A phenylalanine on a helical face, with a methionine nearby and acidic side chains around it, marks the site we are looking at. The target is the lactose-specific EIIA component of the PTS system from Bacillota.

Here is the target: MTKDEITMLGFEIVAYAGEARSKLIEALEAAKKGDYDKAETLCQSANQSILEAHKAQTSLLQEEATGSDIAFSVTLMHGQDHLMTTLLLQDMMKHLIELYKRG

And here is our starting minibinder, 76 residues long: ESLLDELRRASKKNPRRVVAELLRVLRERARSADIREFIREAAAIIQDLEEASDDPDRRTIYRDVIRFLRRMLEKQ

Structure prediction before any mutation:
């Protein structure tokens, strides 16, 4: 992959991770208002965005495994950071929503 | 109707998803014969989103993507 292709992949991951994080925050706002059905729907939608970010990451790993030269990209590293923080938030969602349910 | 037309229509409701989809399609079509026209169209959509956004973090990302896409056009 060229540096431009890797940088584009980094922007793609940032965009999908950002979408997911925005939906997870919106899910928390819905849970705060007691709308737990909406919160669950938003979490499921965020999971789809996270899946797309993972597919983009997997395509890079597959390219590297073929022995292709992979140029370094700060944007790709930024995308990985966004994805990891979003995955942490995703893991916490069940606990955070349960806290709202208990008051 | 074309994928670009659908994404342009959807950008008013789901701007972050549309940016992500545009970038995914760009990556998948990076070596296609029509990539230059797609880059121009994608940049135009993201430009409209940048101008409509009041979120500074989102605007920064959109500007960086637009700058990147413009640079790709200059190379090709």
């Amino acid at each position: 992959m060229t540096k431009d292709e890797i940088t584009m992949l980094g922007f793609e991951i940032v965009a999908y991770a950002g979408e997911a994080r925005s939906k997870l925050i919106e899910a928390l706002e819905a849970a705060k208002k007691g709308d737990y059905d909406k919160a669950e729907t938003l979490c499921q939608s965020a999971n789809q965005s996270i899946l797309e970010a993972h597919k983009a990451q997997t395509s890079l790993l597959q390219e590297e495994a073929t022995g292709s030269d992979i140029a370094f990209s700060v944007t790709l590293m930024h995308g990985q950071d966004h994805l990891m923080t979003t995955l942490l938030l995703q893991d916490m969602m069940k606990h955070l929503i349960e806290l709202y349910k208990r008051g | 109707e074309s994928l670009l037309d659908e994404l342009r229509r959807a950008s008013k409701k789901n701007p972050r998803r549309v940016v992500a989809e545009l970038l995914r399609v760009l990556r998948e079509r990076a070596r296609s014969a029509d990539i230059r026209e797609f880059i121009r169209e994608a940049a135009a959509i993201i430009q409209d989103l940048e101008e409509a956004s009041d979120d500074p973090d989102r605007r920064t990302i959109y500007r960086d993507v637009i700058r990147f896409l413009r640079r790709m056009l200059e190379k090709q």

The binder meets the target mainly through its second and fourth helices. Every structure and every shift in binding comes from a computer's assessment of predicted interfaces, not from measurement. Each design alters the best so far, which we call the working design.

## Design 1: L26Y/V65Y

We begin with L26Y/V65Y. The binder's Leu26, on helix 2, grazes target Met8, and Val65, on helix 4, rests against target Phe11. According to the structural model, the pair sharply decreases binding. No reliable bound arrangement emerges. Two tyrosines may be too bulky here, though we cannot blame either individually.

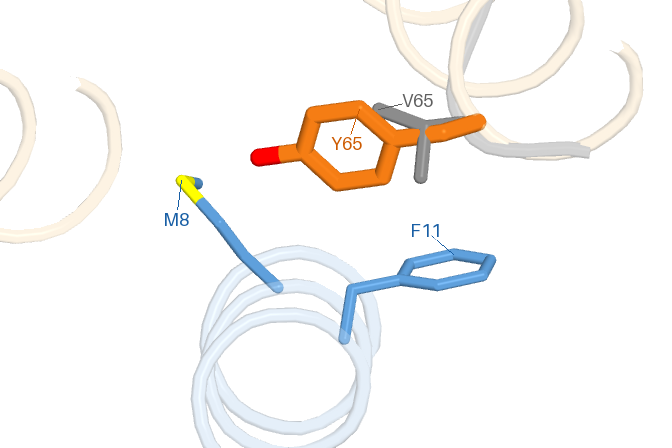
V65Y laid onto the earlier pose near target Met8 and Phe11, with the old side chain gray, the new one orange and target residues blue. Here and below, any dashes link polar atoms that lie close in one sampled model; the text follows the consensus of the predictions, so the two can differ.

## Design 2: R27W/F68L

Next is R27W/F68L. Binder Arg27, on helix 2, lies against target Leu9 and forms a salt bridge with Glu12. Phe68, on helix 4, covers target Asp4, Thr7, Met8 and Phe11. So, the variant versus the working design: it is predicted to bind far more weakly. The model cannot place it with confidence. Tryptophan cannot supply arginine's charge, a plausible cost, but the changes are confounded.

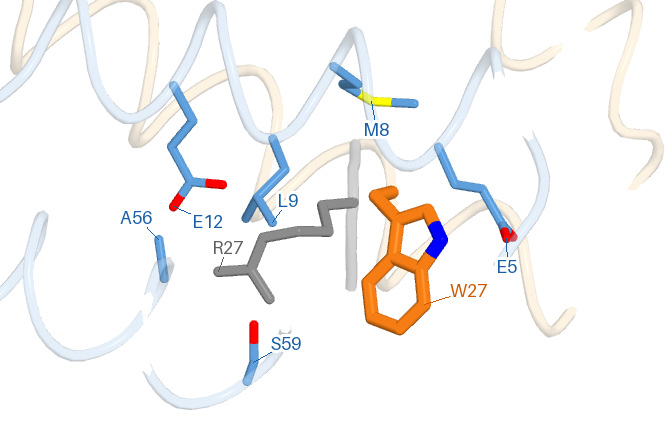
R27W laid onto the earlier pose, near target Leu9, Glu12 and Ala56.

## Design 3: R27I/R31Y

R27I/R31Y replaces Arg27, the partner of target Glu12, and loop residue Arg31, which pairs with target Glu5. This variant behaves in the model as a severely compromised binder, with no trustworthy placement. Both replacements are uncharged, so the likely problem is leaving those glutamates without partners.

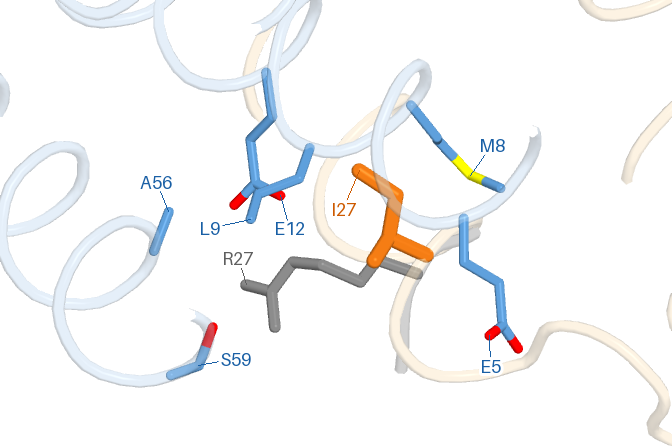
R27I laid onto the earlier pose, near target Glu5, Leu9 and Glu12.

## Design 4: R16S/L23K

R16S/L23K alters helix 2. Binder Arg16 leans on target Glu19 and hydrogen-bonds to Ser22 and the Gly18 backbone, while Leu23 sits against target Phe11 and Glu12. The model predicts a steep drop in binding and finds no convincing complex. Serine gives up reach, and lysine brings charge beside an aromatic ring. Either could be responsible.

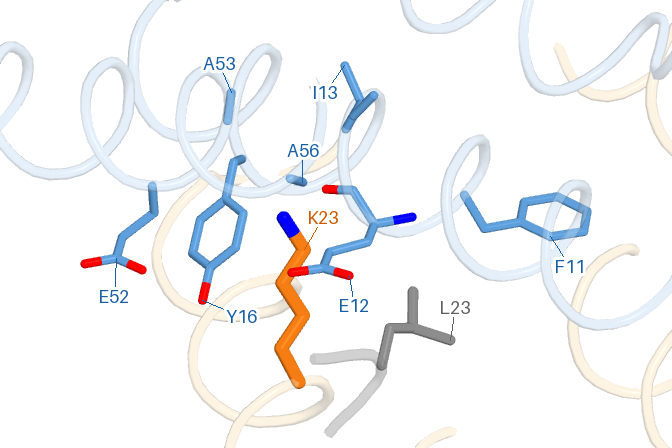
L23K laid onto the earlier pose, near target Phe11, Glu12 and Tyr16.

## Design 5: A20L/R27Y

In A20L/R27Y, we change binder Ala20, which nestles against target Ala15 and Tyr16, together with Arg27, beside target Leu9 and Glu12. Against the working design, expected binding is much weaker. The docking is again uncertain. Leucine may crowd a space that suits alanine, but the missing arginine could be explanation enough.

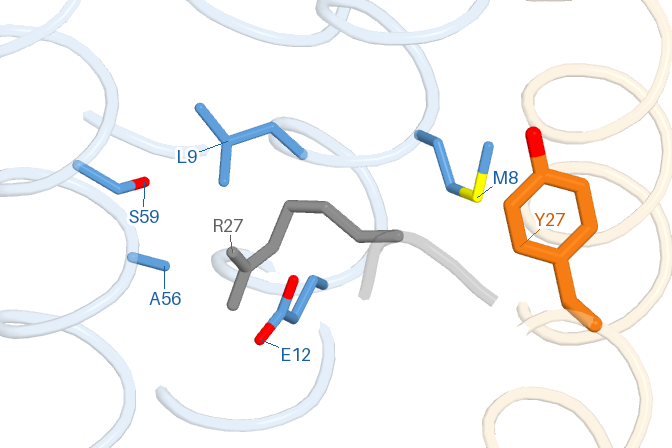
R27Y laid onto the earlier pose, near target Leu9, Glu12 and Ala56.

## Design 6: R27N

R27N changes only the binder arginine that bridges to target Glu12. The variant comes out as a poorer predicted binder, without a dependable pose. Now we can attribute the loss to position 27. Asparagine is polar, but short and neutral. Since all four replacements lack positive charge, I infer that the salt bridge matters.

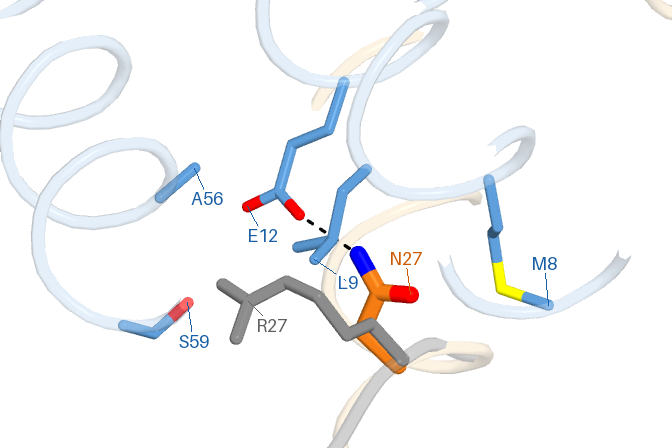
R27N, with target Leu9, Glu12 and Ala56.

## Design 7: E21H

E21H replaces a helix 2 glutamate that hydrogen-bonds to target Tyr16. According to the structural model, this leaves binding essentially unaffected. Histidine only brushes the tyrosine, while binder Arg24 gains a salt bridge to target Glu52. The original hydrogen bond may be dispensable, or the new pairing may compensate. We keep the starting design.

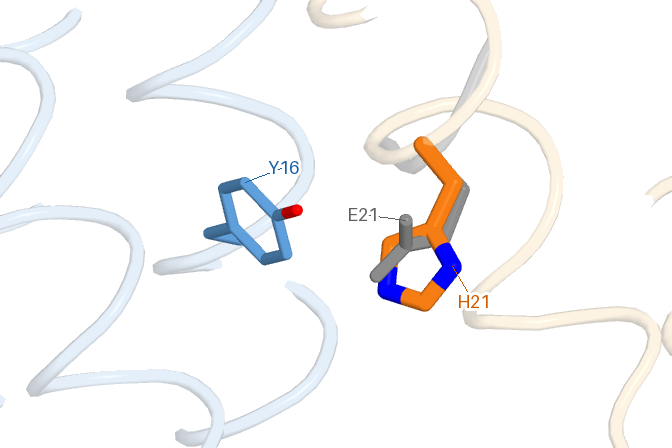
E21H, with target Tyr16.

## Design 8: V18A/F68L

V18A/F68L combines a change at binder Val18, on helix 2 without lasting target contact, with one at Phe68, over target Asp4, Thr7, Met8 and Phe11. So, versus the working design, the variant is predicted to bind tighter, and we carry both changes forward.

Leu68 touches the same residues, and Ala18 stays clear of the target. Elsewhere, binder Arg17 gains a hydrogen bond to target Ser49, and Arg27 shifts from Leu9 to Ala56. Arg16 loses its backbone hydrogen bond, and Arg24 leaves target Glu12. Smaller side chains may let the helices settle differently, but neither change earns the credit alone. F68L is evidently tolerable here, which casts more suspicion on R27W earlier.

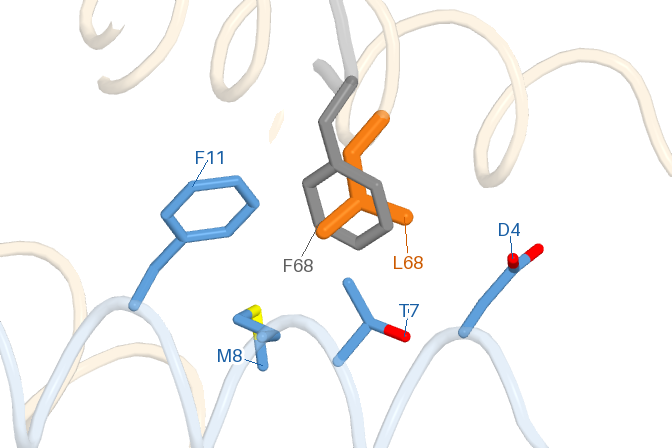
F68L, with target Asp4, Thr7, Met8 and Phe11.

## Design 9: V65I

V65I adds one carbon to the binder valine resting on target Phe11. This variant behaves as an improved binder in the calculation and becomes the working design. Isoleucine keeps the same partner and probably fills the space beside the ring more snugly. The much larger tyrosine, tried alongside L26Y, may have overfilled it.

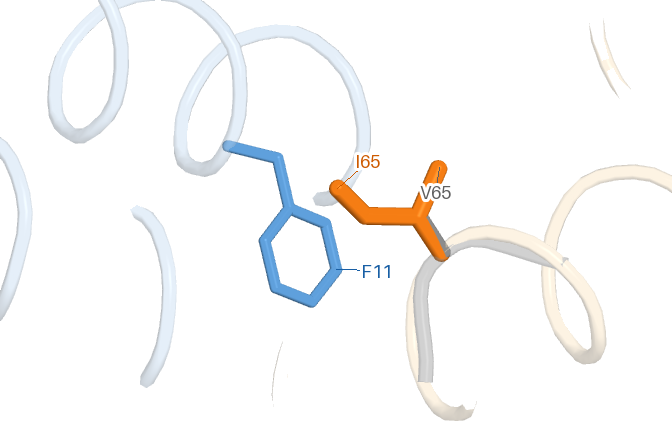
V65I, with target Phe11.

## Design 10: R16D

R16D reverses the charge of binder Arg16, which now lies along target Gly18 and Glu19. The model says this decreases binding. Aspartate still touches Glu19 but loses Gly18. Binder Asn14 gains a hydrogen bond to Glu19, Glu21 and Arg24 slip off target Tyr16, and Arg27 returns from Ala56 to Leu9. A short acid beside a glutamate plausibly unsettles the helix's fit.

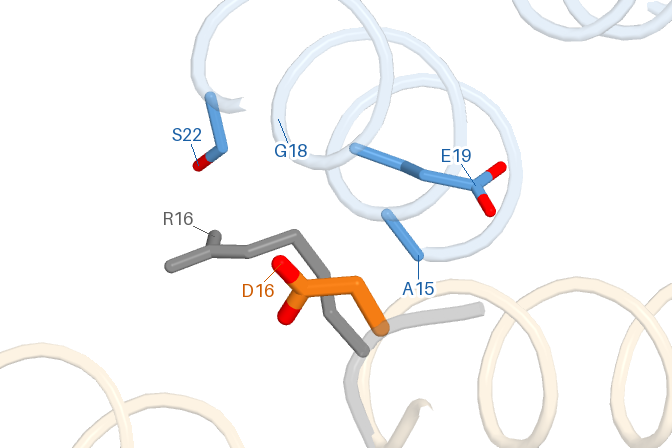
R16D, with target Gly18, Glu19 and Ser22.

## Design 11: R16E/D64G

R16E/D64G changes that same arginine, by target Gly18 and Glu19, and helix 4's Asp64, which touches target Phe11. Compared with the working design, predicted binding is weaker. Glu16 contacts Glu19 and hydrogen-bonds to target Ser22, Gly64 scarcely reaches the ring, and binder Met72 loses target Asp4. Charge repulsion, lost packing and glycine's tendency to loosen helices could all contribute.

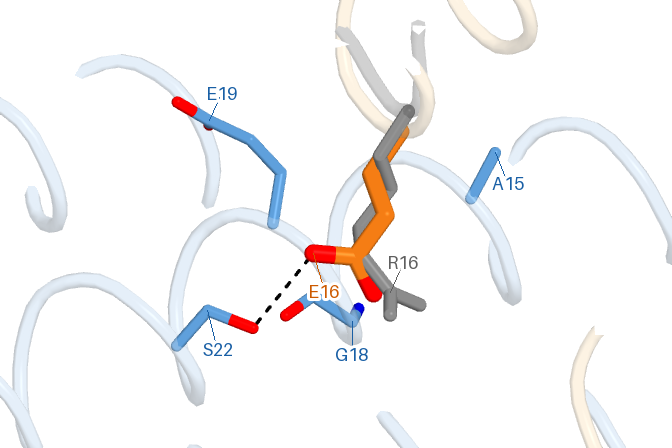
R16E, with target Gly18, Glu19 and Ser22.

## Design 12: N14S/K75R

For N14S/K75R, binder Asn14 sits in a loop, skimming target Glu19, and Lys75, on helix 4, forms a salt bridge with target Asp4. The variant is modelled as a compromised binder. Yet serine still skims Glu19 and arginine keeps the bridge, so the contacts do not explain the loss.

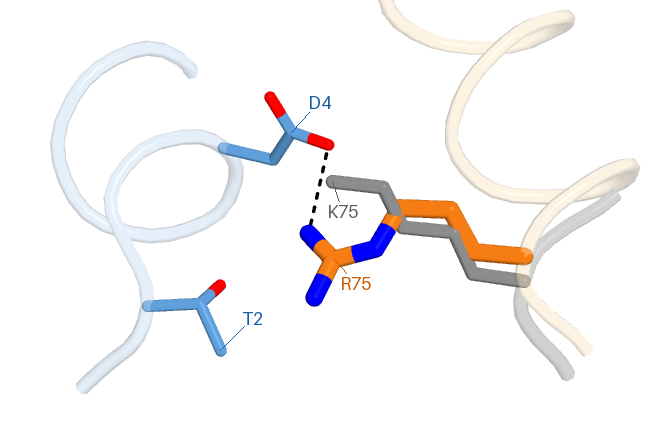
K75R, with target Thr2 and Asp4.

## Design 13: R16K/L23V

R16K/L23V looks chemically conservative. Binder Arg16 lies by target Gly18 and Glu19, and Leu23 now touches target Met8, Phe11 and Glu12. According to the structural model, binding falls drastically, and no credible complex forms. Lysine keeps the charge but lacks arginine's broad tip, while valine may leave a gap over the hydrophobic patch. We cannot separate the effects.

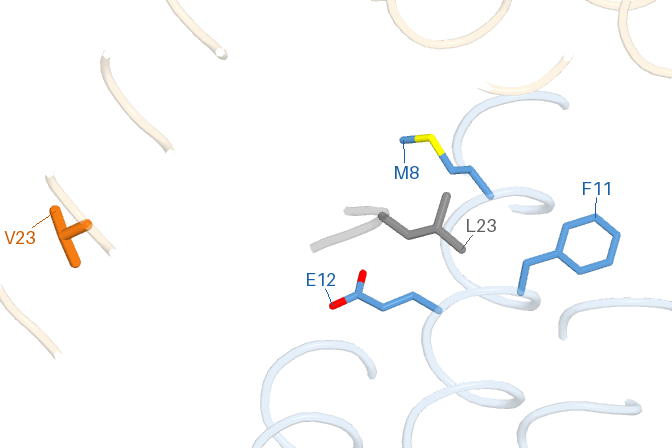
L23V laid onto the earlier pose, near target Met8, Phe11 and Glu12.

## Design 14: I61L

I61L rearranges the branching of a helix 4 side chain touching target Phe11. So, this variant and the working design are predicted to bind about equally. Leucine keeps Phe11 and also reaches target Val14, apparently to little benefit. We stay with isoleucine.

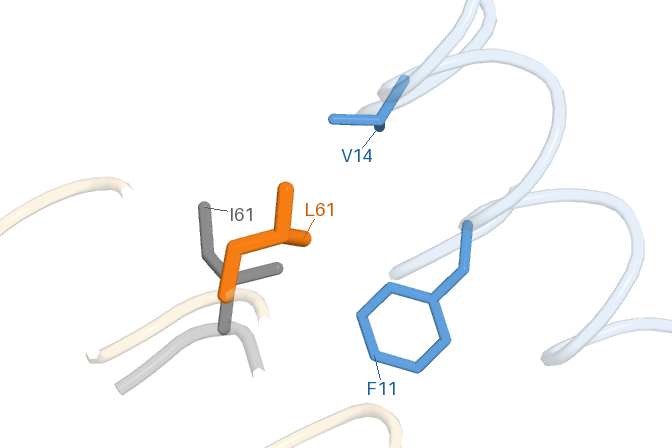
I61L, with target Phe11 and Val14.

## Design 15: L23M

L23M changes only the binder leucine against target Met8, Phe11 and Glu12. It behaves in the model as a badly compromised binder.

Methionine keeps those partners, but the surroundings shift. Binder Glu21 and Arg24 lose their packing against target Tyr16, and Arg27 loses Ala56. New contacts join binder Asn14 to target Glu19, Val19 to Ala15, and Arg24 to Glu52, without making up the difference. Taken with the lysine and valine designs, this suggests that leucine's particular shape seats the helix, and hydrophobicity alone is insufficient.

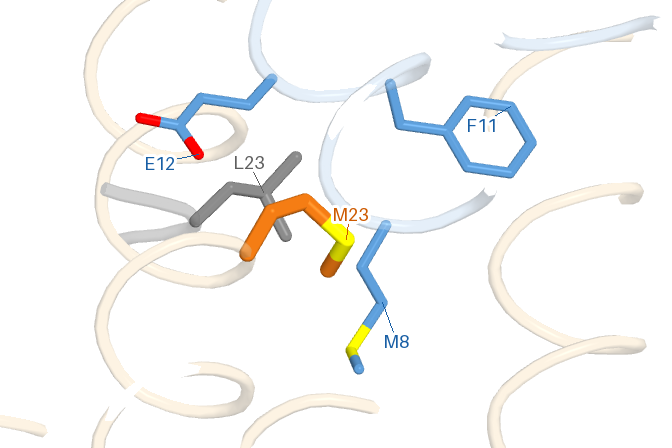
L23M, with target Met8, Phe11 and Glu12.

## Design 16: R71F

R71F replaces the helix 4 arginine paired with target Asp4. The model predicts a large decrease in binding and gives no reliable placement. An aromatic ring cannot balance aspartate's charge, and binder Lys75 apparently cannot hold this end alone.

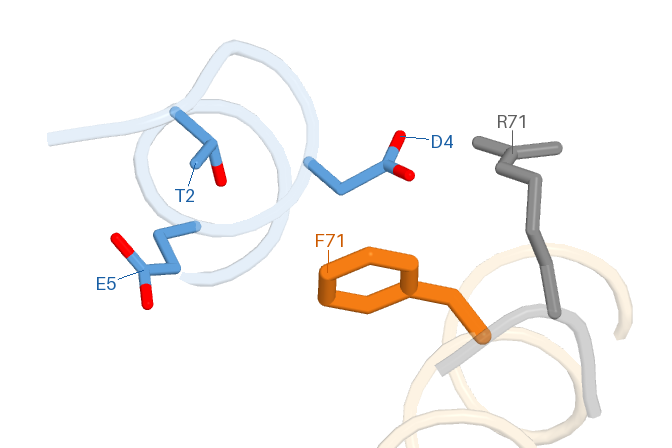
R71F laid onto the earlier pose, near target Thr2, Asp4 and Glu5.

## Design 17: L4Q/I61L

L4Q/I61L changes binder Leu4, on helix 1 with no persistent target contact, and Ile61, against target Phe11. Versus the working design, the variant is expected to bind tighter, so we keep both changes. Leu61 again touches Phe11 and Val14, while Gln4 makes no steady contact. Because I61L alone made little difference, the gain seems to need L4Q, by itself or in combination. The contacts do not reveal why.

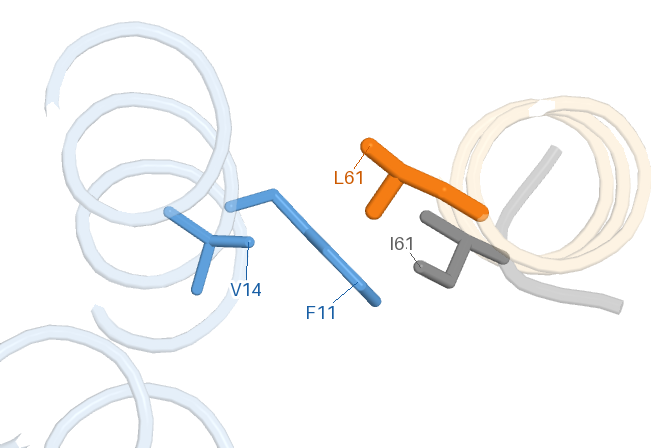
I61L, with target Phe11 and Val14.

## What this target wants

The best design overall carries L4Q/V18A/I61L/V65I/F68L. Its interface is confidently modelled, and its predicted binding is far better than at the start.

Here is its sequence: ESLQDELRRASKKNPRRAVAELLRVLRERARSADIREFIREAAAIIQDLEEASDDPDRRTLYRDIIRLLRRMLEKQ

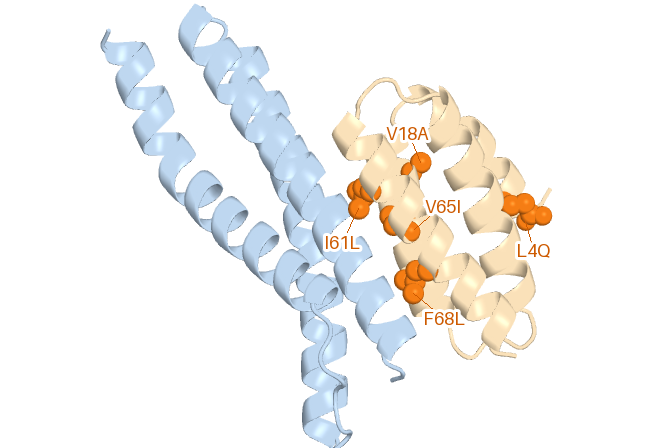
The whole final complex, with the target pale blue, the binder pale orange and side chains that differ from the start as orange spheres.

The predictions favor closely fitted aliphatic side chains around target Phe11 and Met8: leucine at binder position 23, isoleucine at 65, and leucine or isoleucine at 61. Leu68, adopted together with Ala18, joins this patch, as do Leu26 and Met72. Binder Ala20 fits against target Ala15 and Tyr16, and Arg24 hydrogen-bonds to that tyrosine.

Around the patch, they favor positive partners for the target's acids, most clearly binder Arg27 for Glu12 and Arg71 for Asp4. Arg31 pairs with target Glu5, and Lys75 also pairs with Asp4. Arginine remains the preferred choice at 16, although it is not among the final interface's main contacts. Positive charge may not suit every spot, since binder Arg17 touches target Glu19 and hydrogen-bonds to Ser45 but also sits near the like-charged Lys23.

Finally, the predictions argue against neutralizing positions 27 or 71, putting an acid at 16, or reshaping Leu23. More tentatively, they discourage tyrosines at 26 and 65 together, and extra bulk at 20.